Side-chain changes in a nanobody directed at a DUF3037 domain-containing protein

The surface covered by this nanobody comprised a helix near the C terminus of the target, the loop following it, and the edge of a neighbouring β-sheet. The target was a DUF3037 domain-containing protein, and the binder was a single antibody domain of 121 residues. All structures and outcomes described here were computed, and none was measured.

Target sequence: MPARCSFDYAIVRVVPRVEREEFVNAGVILFCLAQDFLAARVELDRERVRALFPGVDLPLVEEHLAALSRVAAGGEGSGPIGGLSLRERFHWLVAPRSTVIQVGPVHSGVCEVPAQALEKLLDRMVRTAPDPRR

Starting nanobody: QVQLVESGGGLVQAGGSLRLSCAASGFTSYVWRMEWYRQAPGKEREGVAITYGSGHGTRYADSVKGRFTISRDNAKNTVYLQMNSLKPEDTAVYYCNVDSLSNTGRYKDYWGQGTQVTVSA

Co-folded model of the target and the binder:
Amino acid sequence: MPARCSFDYAIVRVVPRVEREEFVNAGVILFCLAQDFLAARVELDRERVRALFPGVDLPLVEEHLAALSRVAAGGEGSGPIGGLSLRERFHWLVAPRSTVIQVGPVHSGVCEVPAQALEKLLDRMVRTAPDPRR
Amino acid sequence: QVQLVESGGGLVQAGGSLRLSCAASGFTSYVWRMEWYRQAPGKEREGVAITYGSGHGTRYADSVKGRFTISRDNAKNTVYLQMNSLKPEDTAVYYCNVDSLSNTGRYKDYWGQGTQVTVSA
């Protein structure tokens, strides 16, 4: 039987006009200490974000979202935070921000396989309609 | 309390069919995704099929596409797996799986106890 782990997760939000506090979910950050697992998966729905603010700089938003995934993975090319421990990187990733990329509250969960839980959370919390080809 | 109860397993000849059921109860919110997994002796548990809420589609492992069909009855919170053209390599314990979120955002997945499917050559 696979070992069960407790994990922490948070939802990544795109807030195209910070002062309006309107957002679209655009990713999941998941941390399981017991299995040395940290990952951030991002998926931007451009149409929903553009509906909130037609003037949004989508390429810039996508670059900032991709940076989260690189920090979570760590190592070469992940910037100064990428050299920190998994726990330190998770705390940095979920820290409160007043920028276009924000993160919701940290929640907990239990699972057998963190990567599967991350995919299931992405399906549940970020995608509005399941992709038939997925 | 959350319960997942599988049924419909058994012994069948190659080329035959079986229909599995999984009744889900005790959930306080919509059961958005229901899944079947299987585990053959000496192998890892693998995903077989997924069904999402009404109108949101299905997904299949490549090894079962065209032979298996997943469906659900939302009124009964029950998921089915119609298995046709069964092969000896389909022999496994089949598990129902559902994930949920609590009112506070706590994530948990749930597993049934499994039902044995044996396909004789």
């Amino acid at each position: 039987m696979p070992a069960r782990c407790s994990f922490d997760y948070a939802i990544v939000r795109v807030v195209p006009r910070v002062e309006r506090e309107e957002f679209v979910n655009a990713g999941v950050i998941l941390f399981c200490l017991a299995q040395d697992f940290l990952a951030a998966r991002v998926e931007l729905d451009r149409e929903r974000v553009r509906a909130l603010f037609p003037g949004v700089d989508l390429p810039l938003v996508e670059e900032h979202l991709a940076a989260l995934s690189r920090v979570a993975a760590g190592g070469e090319g992940s910037g100064p935070i990428g050299g920190l421990s998994l726990r330190e990187r998770f705390h940095w990733l979920v820290a409160p921000r007043s920028t276009v990329i924000q993160v919701g509250p940290v929640h907990s969960g239990v699972c057998e396989v963190p990567a599967q839980a991350l995919e299931k959370l992405l399906d549940r919390m970020v995608r509005t309609a399941p992709d038939p080809r997925r | 309390q959350v319960q997942l109860v599988e049924s419909g397993g058994g012994l069948v000849q190659a080329g035959g069919s079986l229909r599995l059921s999984c009744a889900a109860s005790g959930f306080t919110s919509y059961v958005w995704r229901m899944e079947w997994y299987r585990q053959a002796p000496g192998k890892e548990r693998e995903g077989v099929a997924i069904t999402y809420g009404s109108g949101h589609g299905t997904r299949y492992a490549d090894s079962v596409k065209g032979r298996f069909t997943i469906s659900r009855d939302n009124a009964k919170n029950t998921v089915y797996l119609q298995m046709n053209s069964l092969k000896p390599e389909d022999t496994a314990v089949y598990y129902c799986n559902v994930d949920s979120l609590s009112n506070t955002g706590r994530y948990k997945d749930y597993w049934g106890q499994g039902t044995q499917v044996t396909v004789s050559a």

Residues are numbered sequentially along each chain, without an antibody numbering scheme. In the starting model, the nanobody's CDR3 loop ran along target residues His107 to Val110 and reached across to the helix, where CDR1 and CDR2 also made contact. Each variant was built from, and compared with, the best design so far, called the current lead.

Variant 1. Ile50Val/Asp109Asn shortened a CDR2 residue that had no steady target contact and neutralized a CDR3 aspartate that formed salt bridges with target Arg4 and Lys120. The variant ranked far worse than the starting design and had no reliable binding pose. Asparagine resembles aspartate in shape but cannot form a salt bridge. That loss may have mattered, although its effect could not be separated from the change at position 50.

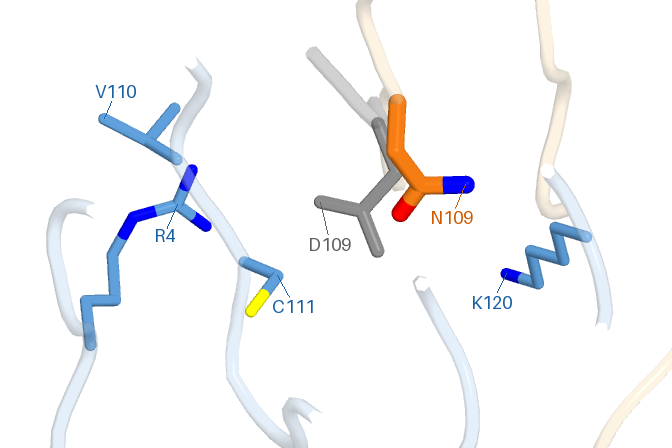
Asp109Asn overlaid on the earlier pose near target Arg4 and Lys120, with the old side chain in gray, the new one in orange and target residues in blue. The close-ups each come from a single predicted structure, whose polar contacts are dashed; the description keeps to bonds found in a majority of the models.

Variant 2. Tyr107Met/Asp109Glu lengthened the same acidic side chain and replaced a CDR3 tyrosine. Tyr107 lay against target Phe7, Lys120 and Leu121, while its backbone paired with that of target Ser108 and Val110. The pair was predicted to be very harmful, and no dependable complex emerged. Flexible methionine may have filled the ring's place poorly, or glutamate may have put the charge in the wrong position.

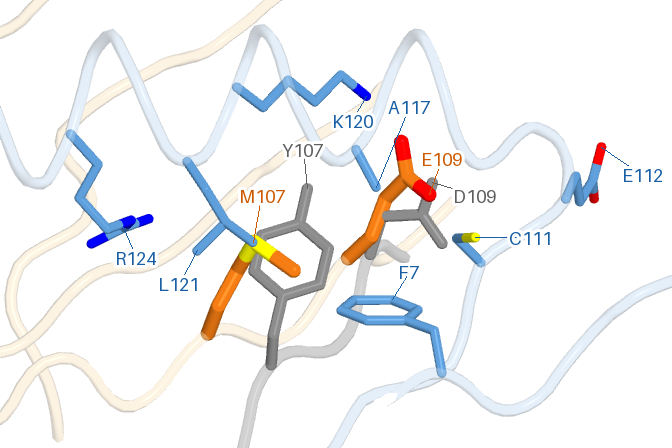
Tyr107Met/Asp109Glu overlaid on the earlier pose, with target Phe7, Lys120 and Leu121.

Variant 3. Leu101Tyr/Tyr107Thr enlarged a CDR3 leucine that rested on target Arg124 and Met125 and put a small residue in place of the ring beside target Phe7. It came out far behind in the prediction, without a trustworthy pose. Crowding at position 101 and lost nonpolar contact at position 107 were both plausible causes. The starting design remained the current lead.

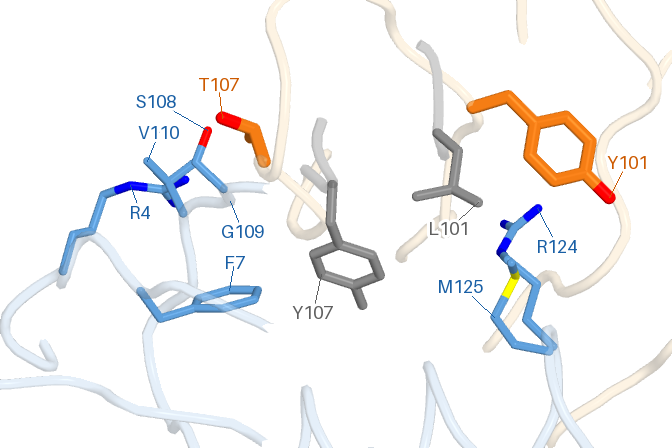
Leu101Tyr/Tyr107Thr overlaid on the earlier pose, with target Phe7, Arg124 and Met125.

Variant 4. Tyr52Arg/Leu101Ile exchanged that leucine for its isomer and replaced a CDR2 tyrosine that hydrogen-bonded to target Asp123 and leaned on target Pro130. The combination was expected to enhance affinity and became the current lead. Arg52 formed a salt bridge with Asp123, and Ile101 kept the contacts with target Arg124 and Met125. The nanobody's His56 also settled against target Thr128 and hydrogen-bonded to the backbone of target Arg127 and Ala129. Charge pairing and a closer CDR2 fit probably contributed, but this comparison could not credit either substitution alone.

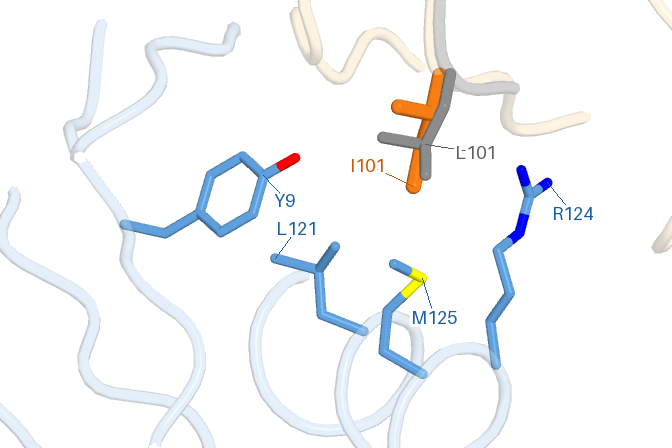
Leu101Ile with target Tyr9, Leu121, Arg124 and Met125.

Variant 5. Asp99Gly removed the side chain of a CDR3 residue that held target Arg124 through both a salt bridge and a backbone hydrogen bond. This was expected to reduce affinity sharply, and the nanobody could no longer be placed with confidence. Glycine offers no charge and makes a backbone more flexible, so it probably cost the ion pair and loosened the loop as well.

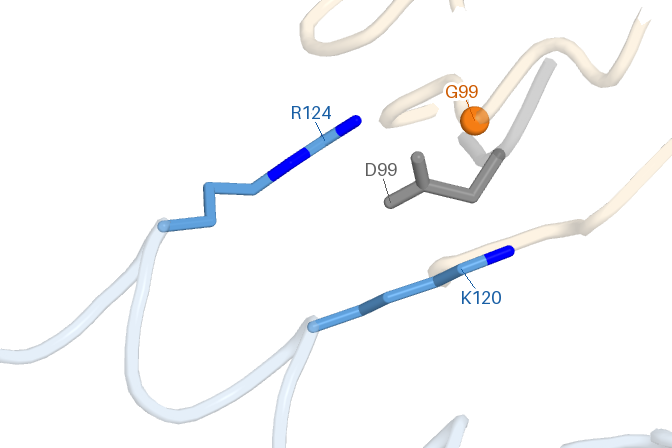
Asp99Gly overlaid on the earlier pose, with target Lys120 and Arg124.

Variant 6. Ser54Tyr/Asp109Tyr introduced aromatic rings into CDR2 and CDR3. Ser54 only grazed target Ala129, whereas Asp109 now made a salt bridge and a backbone hydrogen bond with target Arg4. The variant ranked far worse, and its pose was uncertain. Losing the charge pair was one possible cause, but this result alone could not show which tyrosine was responsible.

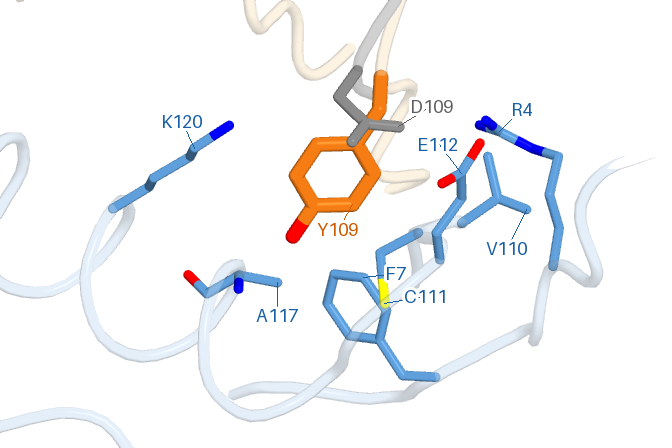
Asp109Tyr overlaid on the earlier pose, with target Arg4, Val110, Cys111 and Glu112.

Variant 7. Ser54Tyr was next made alone, replacing the serine that brushed target Ala129. It was predicted to be helpful and was carried forward. The contacts did not explain the gain: Tyr54 hardly reached Ala129, the nanobody's His56 lost its hydrogen bond to target Arg127, and its Arg33 came near the like charge of target Arg124. The result did suggest that Asp109Tyr had been the difficulty in variant 6.

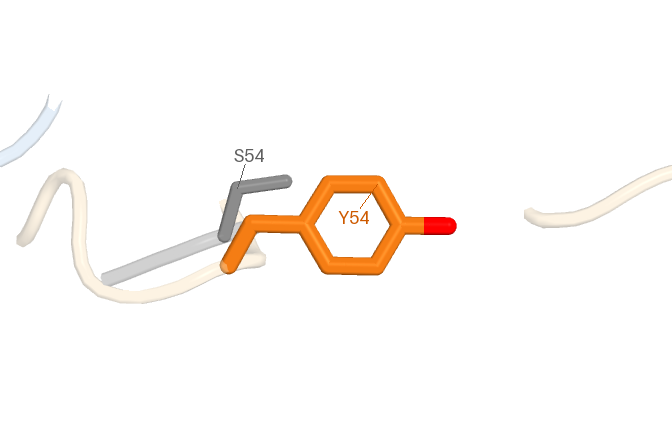
Ser54Tyr, with no target residue close enough to be drawn.

Variant 8. Ser100Ala removed a hydroxyl group from a CDR3 residue in only marginal contact with target Arg124. The variant came out far behind the current lead in the prediction. Ala100 made the same faint contact, so the interface offered no explanation. The hydroxyl may have helped to shape the loop between the nanobody's Asp99 and Ile101.

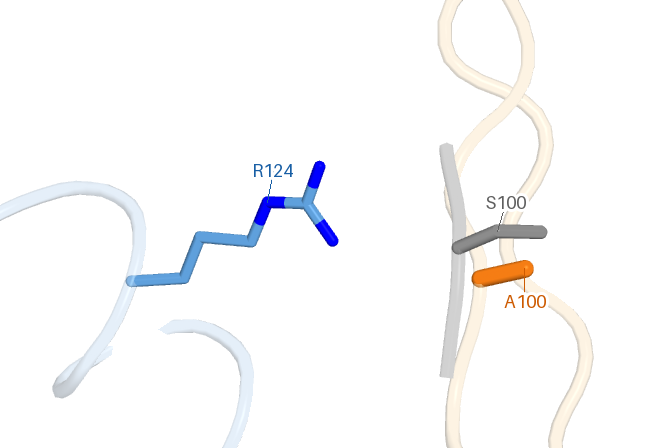
Ser100Ala beside target Arg124.

Variant 9. Asn103Arg/Asp109Tyr changed a CDR3 asparagine with no persistent target contact, together with the aspartate paired with target Arg4. It ranked better, and both substitutions entered the current lead. Tyr109 lay across target Val110, Cys111 and Glu112, exchanging a charge pair for a broad packing surface, while Arg103 found no steady partner. This design differed from variant 6 only by Arg103, so the arginine appeared to make Tyr109 acceptable, by a route that the contacts did not reveal.

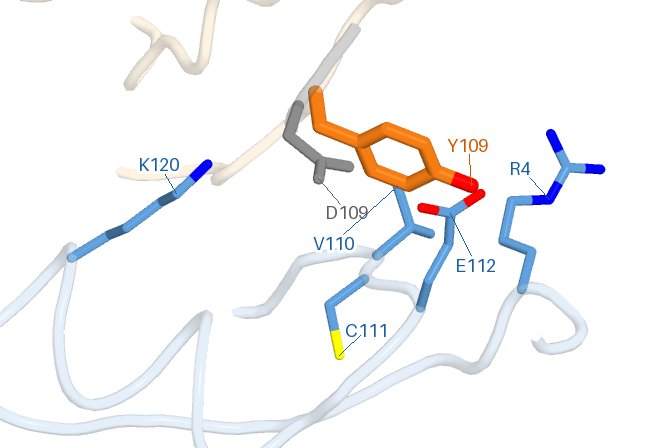
Asp109Tyr with target Arg4, Val110, Cys111 and Glu112.

Variant 10. Tyr109Asn put a small polar side chain in place of the ring covering target Val110 to Glu112. It was expected to reduce affinity. Asn109 merely skimmed target Val110 and Lys120, and the nanobody's Arg33 lost its hydrogen bond to the Lys120 backbone. This single change indicated that the tyrosine made its own contribution, probably by covering surface that asparagine could not reach.

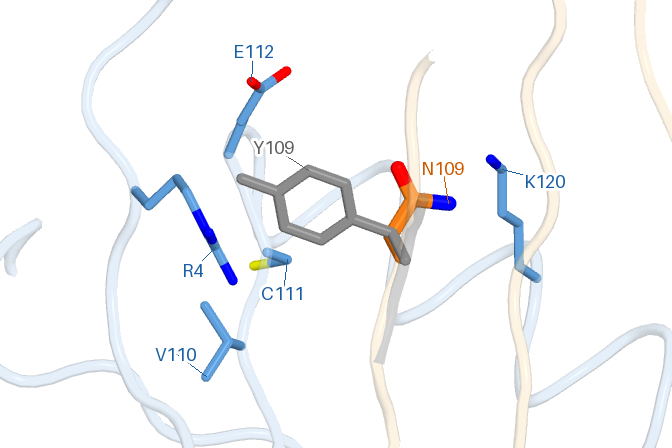
Tyr109Asn with target Val110, Cys111, Glu112 and Lys120.

Variant 11. Arg106Asn/Tyr109Leu replaced the same ring with an aliphatic group and shortened a CDR3 arginine that hydrogen-bonded to target Ser108 and lay against target Gly109. The pair was predicted to be harmful. Both new side chains made only glancing contacts, and the nanobody's Tyr107 lost its packing against target Ala117. Leucine apparently could not reproduce the flat contact of the ring, though the loss at position 106 might equally have caused the decline.

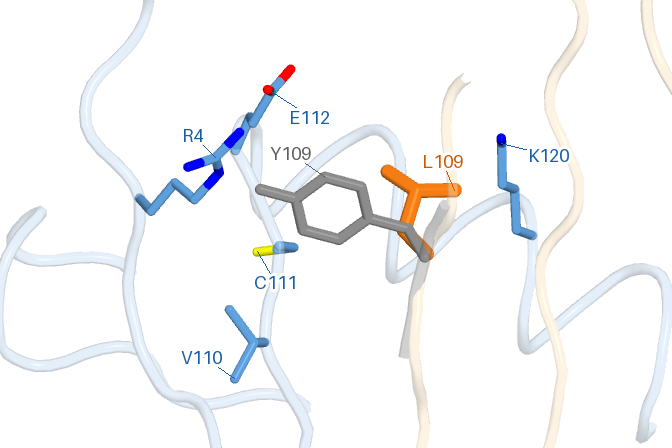
Tyr109Leu with target Val110, Cys111, Glu112 and Lys120.

Variant 12. Arg52Ala truncated the CDR2 side chain that formed a salt bridge with target Asp123. The variant ranked far worse than the current lead, and no convincing pose was found. Alanine has neither the reach nor the charge to engage that aspartate, which suggested that the salt bridge helped to anchor CDR2.

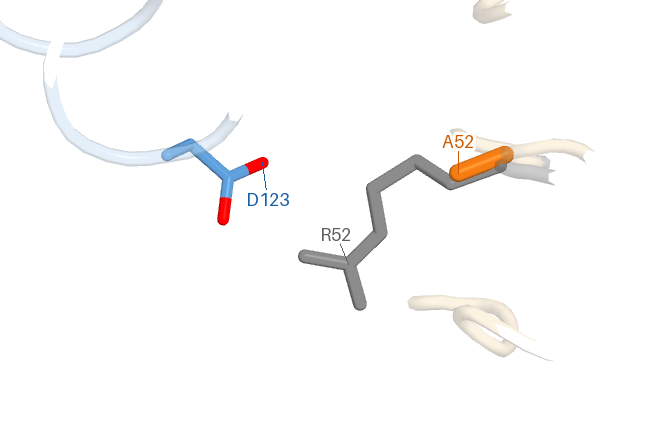
Arg52Ala overlaid on the earlier pose, with target Asp123.

Variant 13. Ile101Leu restored the original residue at the position that contacted target Arg124 and Met125. A large reduction in affinity was predicted. The nanobody shifted, bringing Leu101 against target Arg87. Its Asp99 lost the backbone hydrogen bond to target Arg124, and its Tyr107 and Tyr109 lost contact with target Ala117 and Val110, respectively. Isoleucine branches closer to the backbone and may have steadied the loop. Leucine had occupied the original site in the starting design, however, so the preference seemed to depend on the other substitutions.

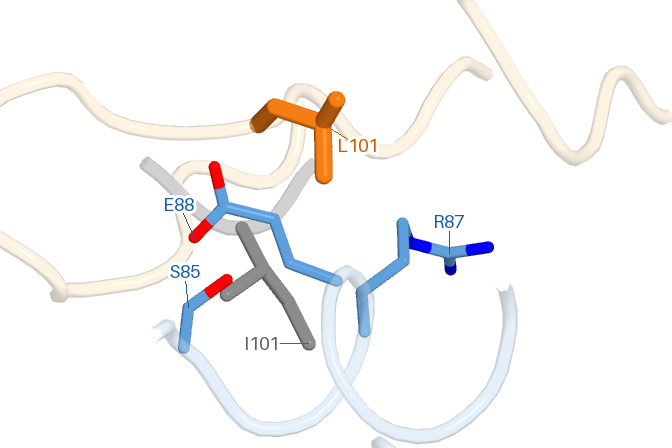
Ile101Leu, with the earlier binder overlaid on the new pose, near target Ser85, Arg87 and Glu88.

Variant 14. Arg52Phe/Gly105Leu replaced the partner of target Asp123 and added a side chain to a CDR3 glycine whose backbone hydrogen-bonded to target Tyr9. It came out far behind in the prediction and lacked a reliable pose. Phenylalanine cannot pair with a carboxylate, and leucine may have crowded the loop against the sheet. Either could have been sufficient.

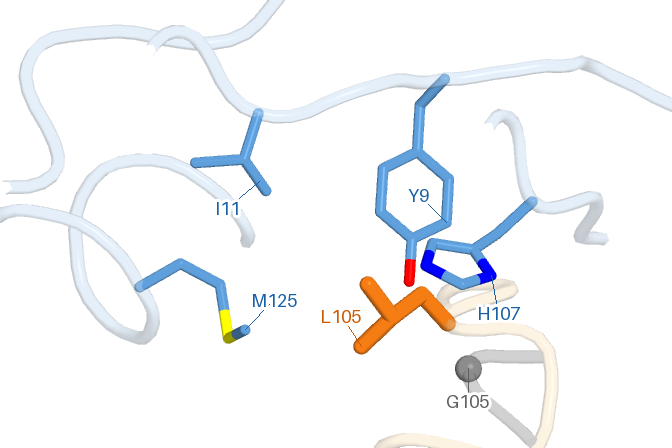
Gly105Leu overlaid on the earlier pose, with target Tyr9, Ile11, His107 and Met125.

Variant 15. Arg52Tyr returned the starting residue to the position that formed the salt bridge with target Asp123. This was predicted to be very harmful, and the model did not settle on a credible complex. Tyrosine had hydrogen-bonded to Asp123 in the starting design, so it was not inherently unsuitable. The current lead had apparently come to depend on the charged interaction.

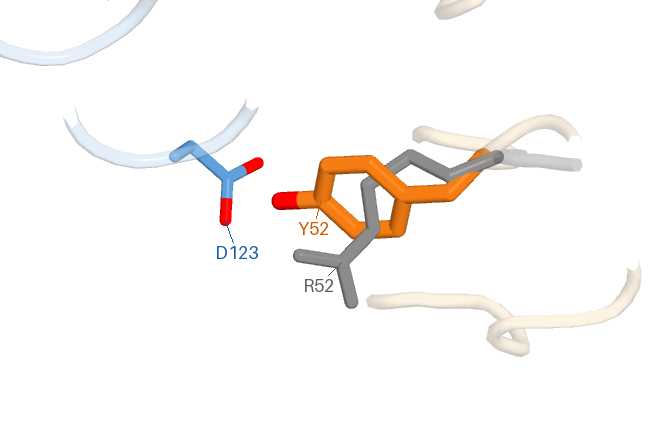
Arg52Tyr overlaid on the earlier pose, with target Asp123.

Variant 16. Gly105Lys/Tyr107Ile altered the glycine bonded to target Tyr9 and the ring that now rested on target Phe7, Ala117 and Leu121. It ranked far worse, although both positions kept their backbone hydrogen bonds. Lys105 lay against target His107, and Ile107 touched target Phe7, Tyr9 and Leu121. The nanobody's Tyr109 moved from target Val110 toward Ala117 and Lys120, its Ile101 left target Met125, and its Asp99 lost the backbone bond to target Arg124. One or both substitutions had probably disturbed the seating of the whole loop.

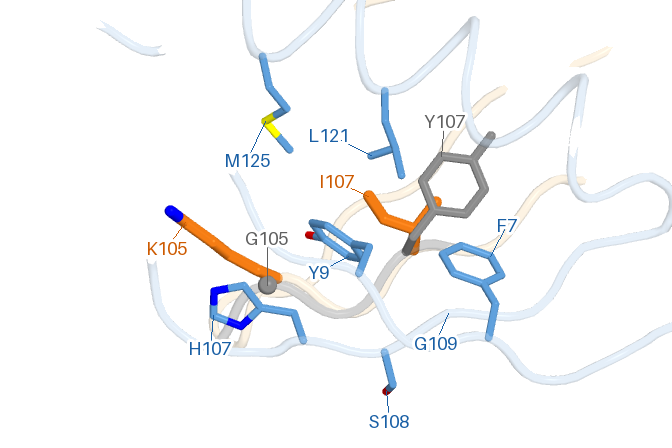
Gly105Lys/Tyr107Ile with target Phe7, Tyr9, His107 and Leu121.

Variant 17. Asn97Ser/Asp99Leu shortened a CDR3 residue that hydrogen-bonded to target Lys120 and replaced the acidic partner of target Arg124. The pair was expected to reduce affinity greatly and gave no dependable pose. Serine may have been too short to reach the lysine, and leucine, like glycine in variant 5, could not balance the arginine's charge.

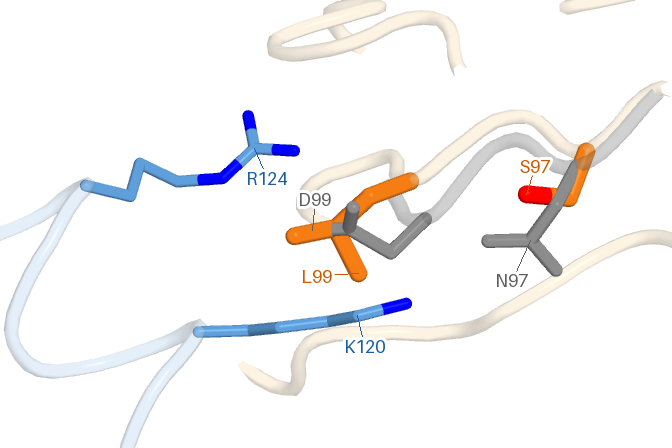
Asn97Ser/Asp99Leu overlaid on the earlier pose, with target Lys120 and Arg124.

The best design overall was variant 9, which carried Tyr52Arg/Ser54Tyr/Leu101Ile/Asn103Arg/Asp109Tyr. It ranked far better than the starting nanobody, and its interface was predicted with confidence.

Final nanobody: QVQLVESGGGLVQAGGSLRLSCAASGFTSYVWRMEWYRQAPGKEREGVAITRGYGHGTRYADSVKGRFTISRDNAKNTVYLQMNSLKPEDTAVYYCNVDSISRTGRYKYYWGQGTQVTVSA

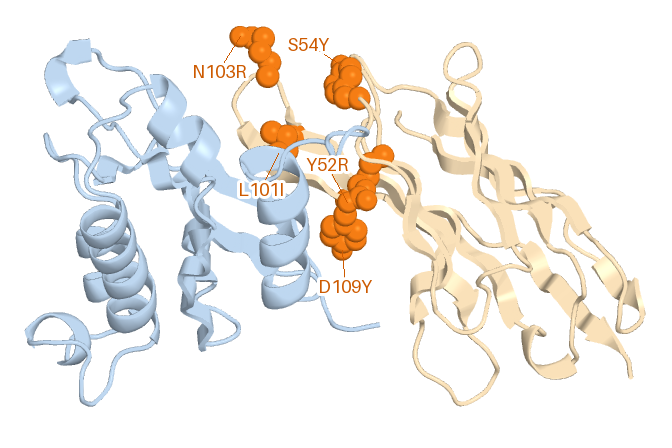
The final complex, with the target in pale blue, the nanobody in pale orange and the side chains that differ from the start as orange spheres.

The predictions favored a binder that met the charges of the target helix with complementary side chains. The nanobody's Arg52 and Arg33 paired with target Asp123, its Asp99 with target Arg124, and its Glu35 and Asn97 with target Lys120. They also favored close packing beside these polar contacts, with β-branched Ile101 on target Arg124 and Met125, aromatic Tyr107 on target Phe7, Ala117 and Leu121, and, when Arg103 was present, Tyr109 across target Val110 to Glu112. Backbone hydrogen bonds from binder positions 104, 105 and 107 held CDR3 along the sheet.

The changes to avoid, according to the predictions, were removal of the charge at binder position 52 or 99, a return to leucine at 101, and a small polar residue at 109. Gly105, Arg106 and Tyr107 were best retained, although they were changed only in combinations. Ser100, Tyr54 and Arg103 were also favored despite making little or no contact, so a side chain that scarcely touched this target could not be assumed free to change.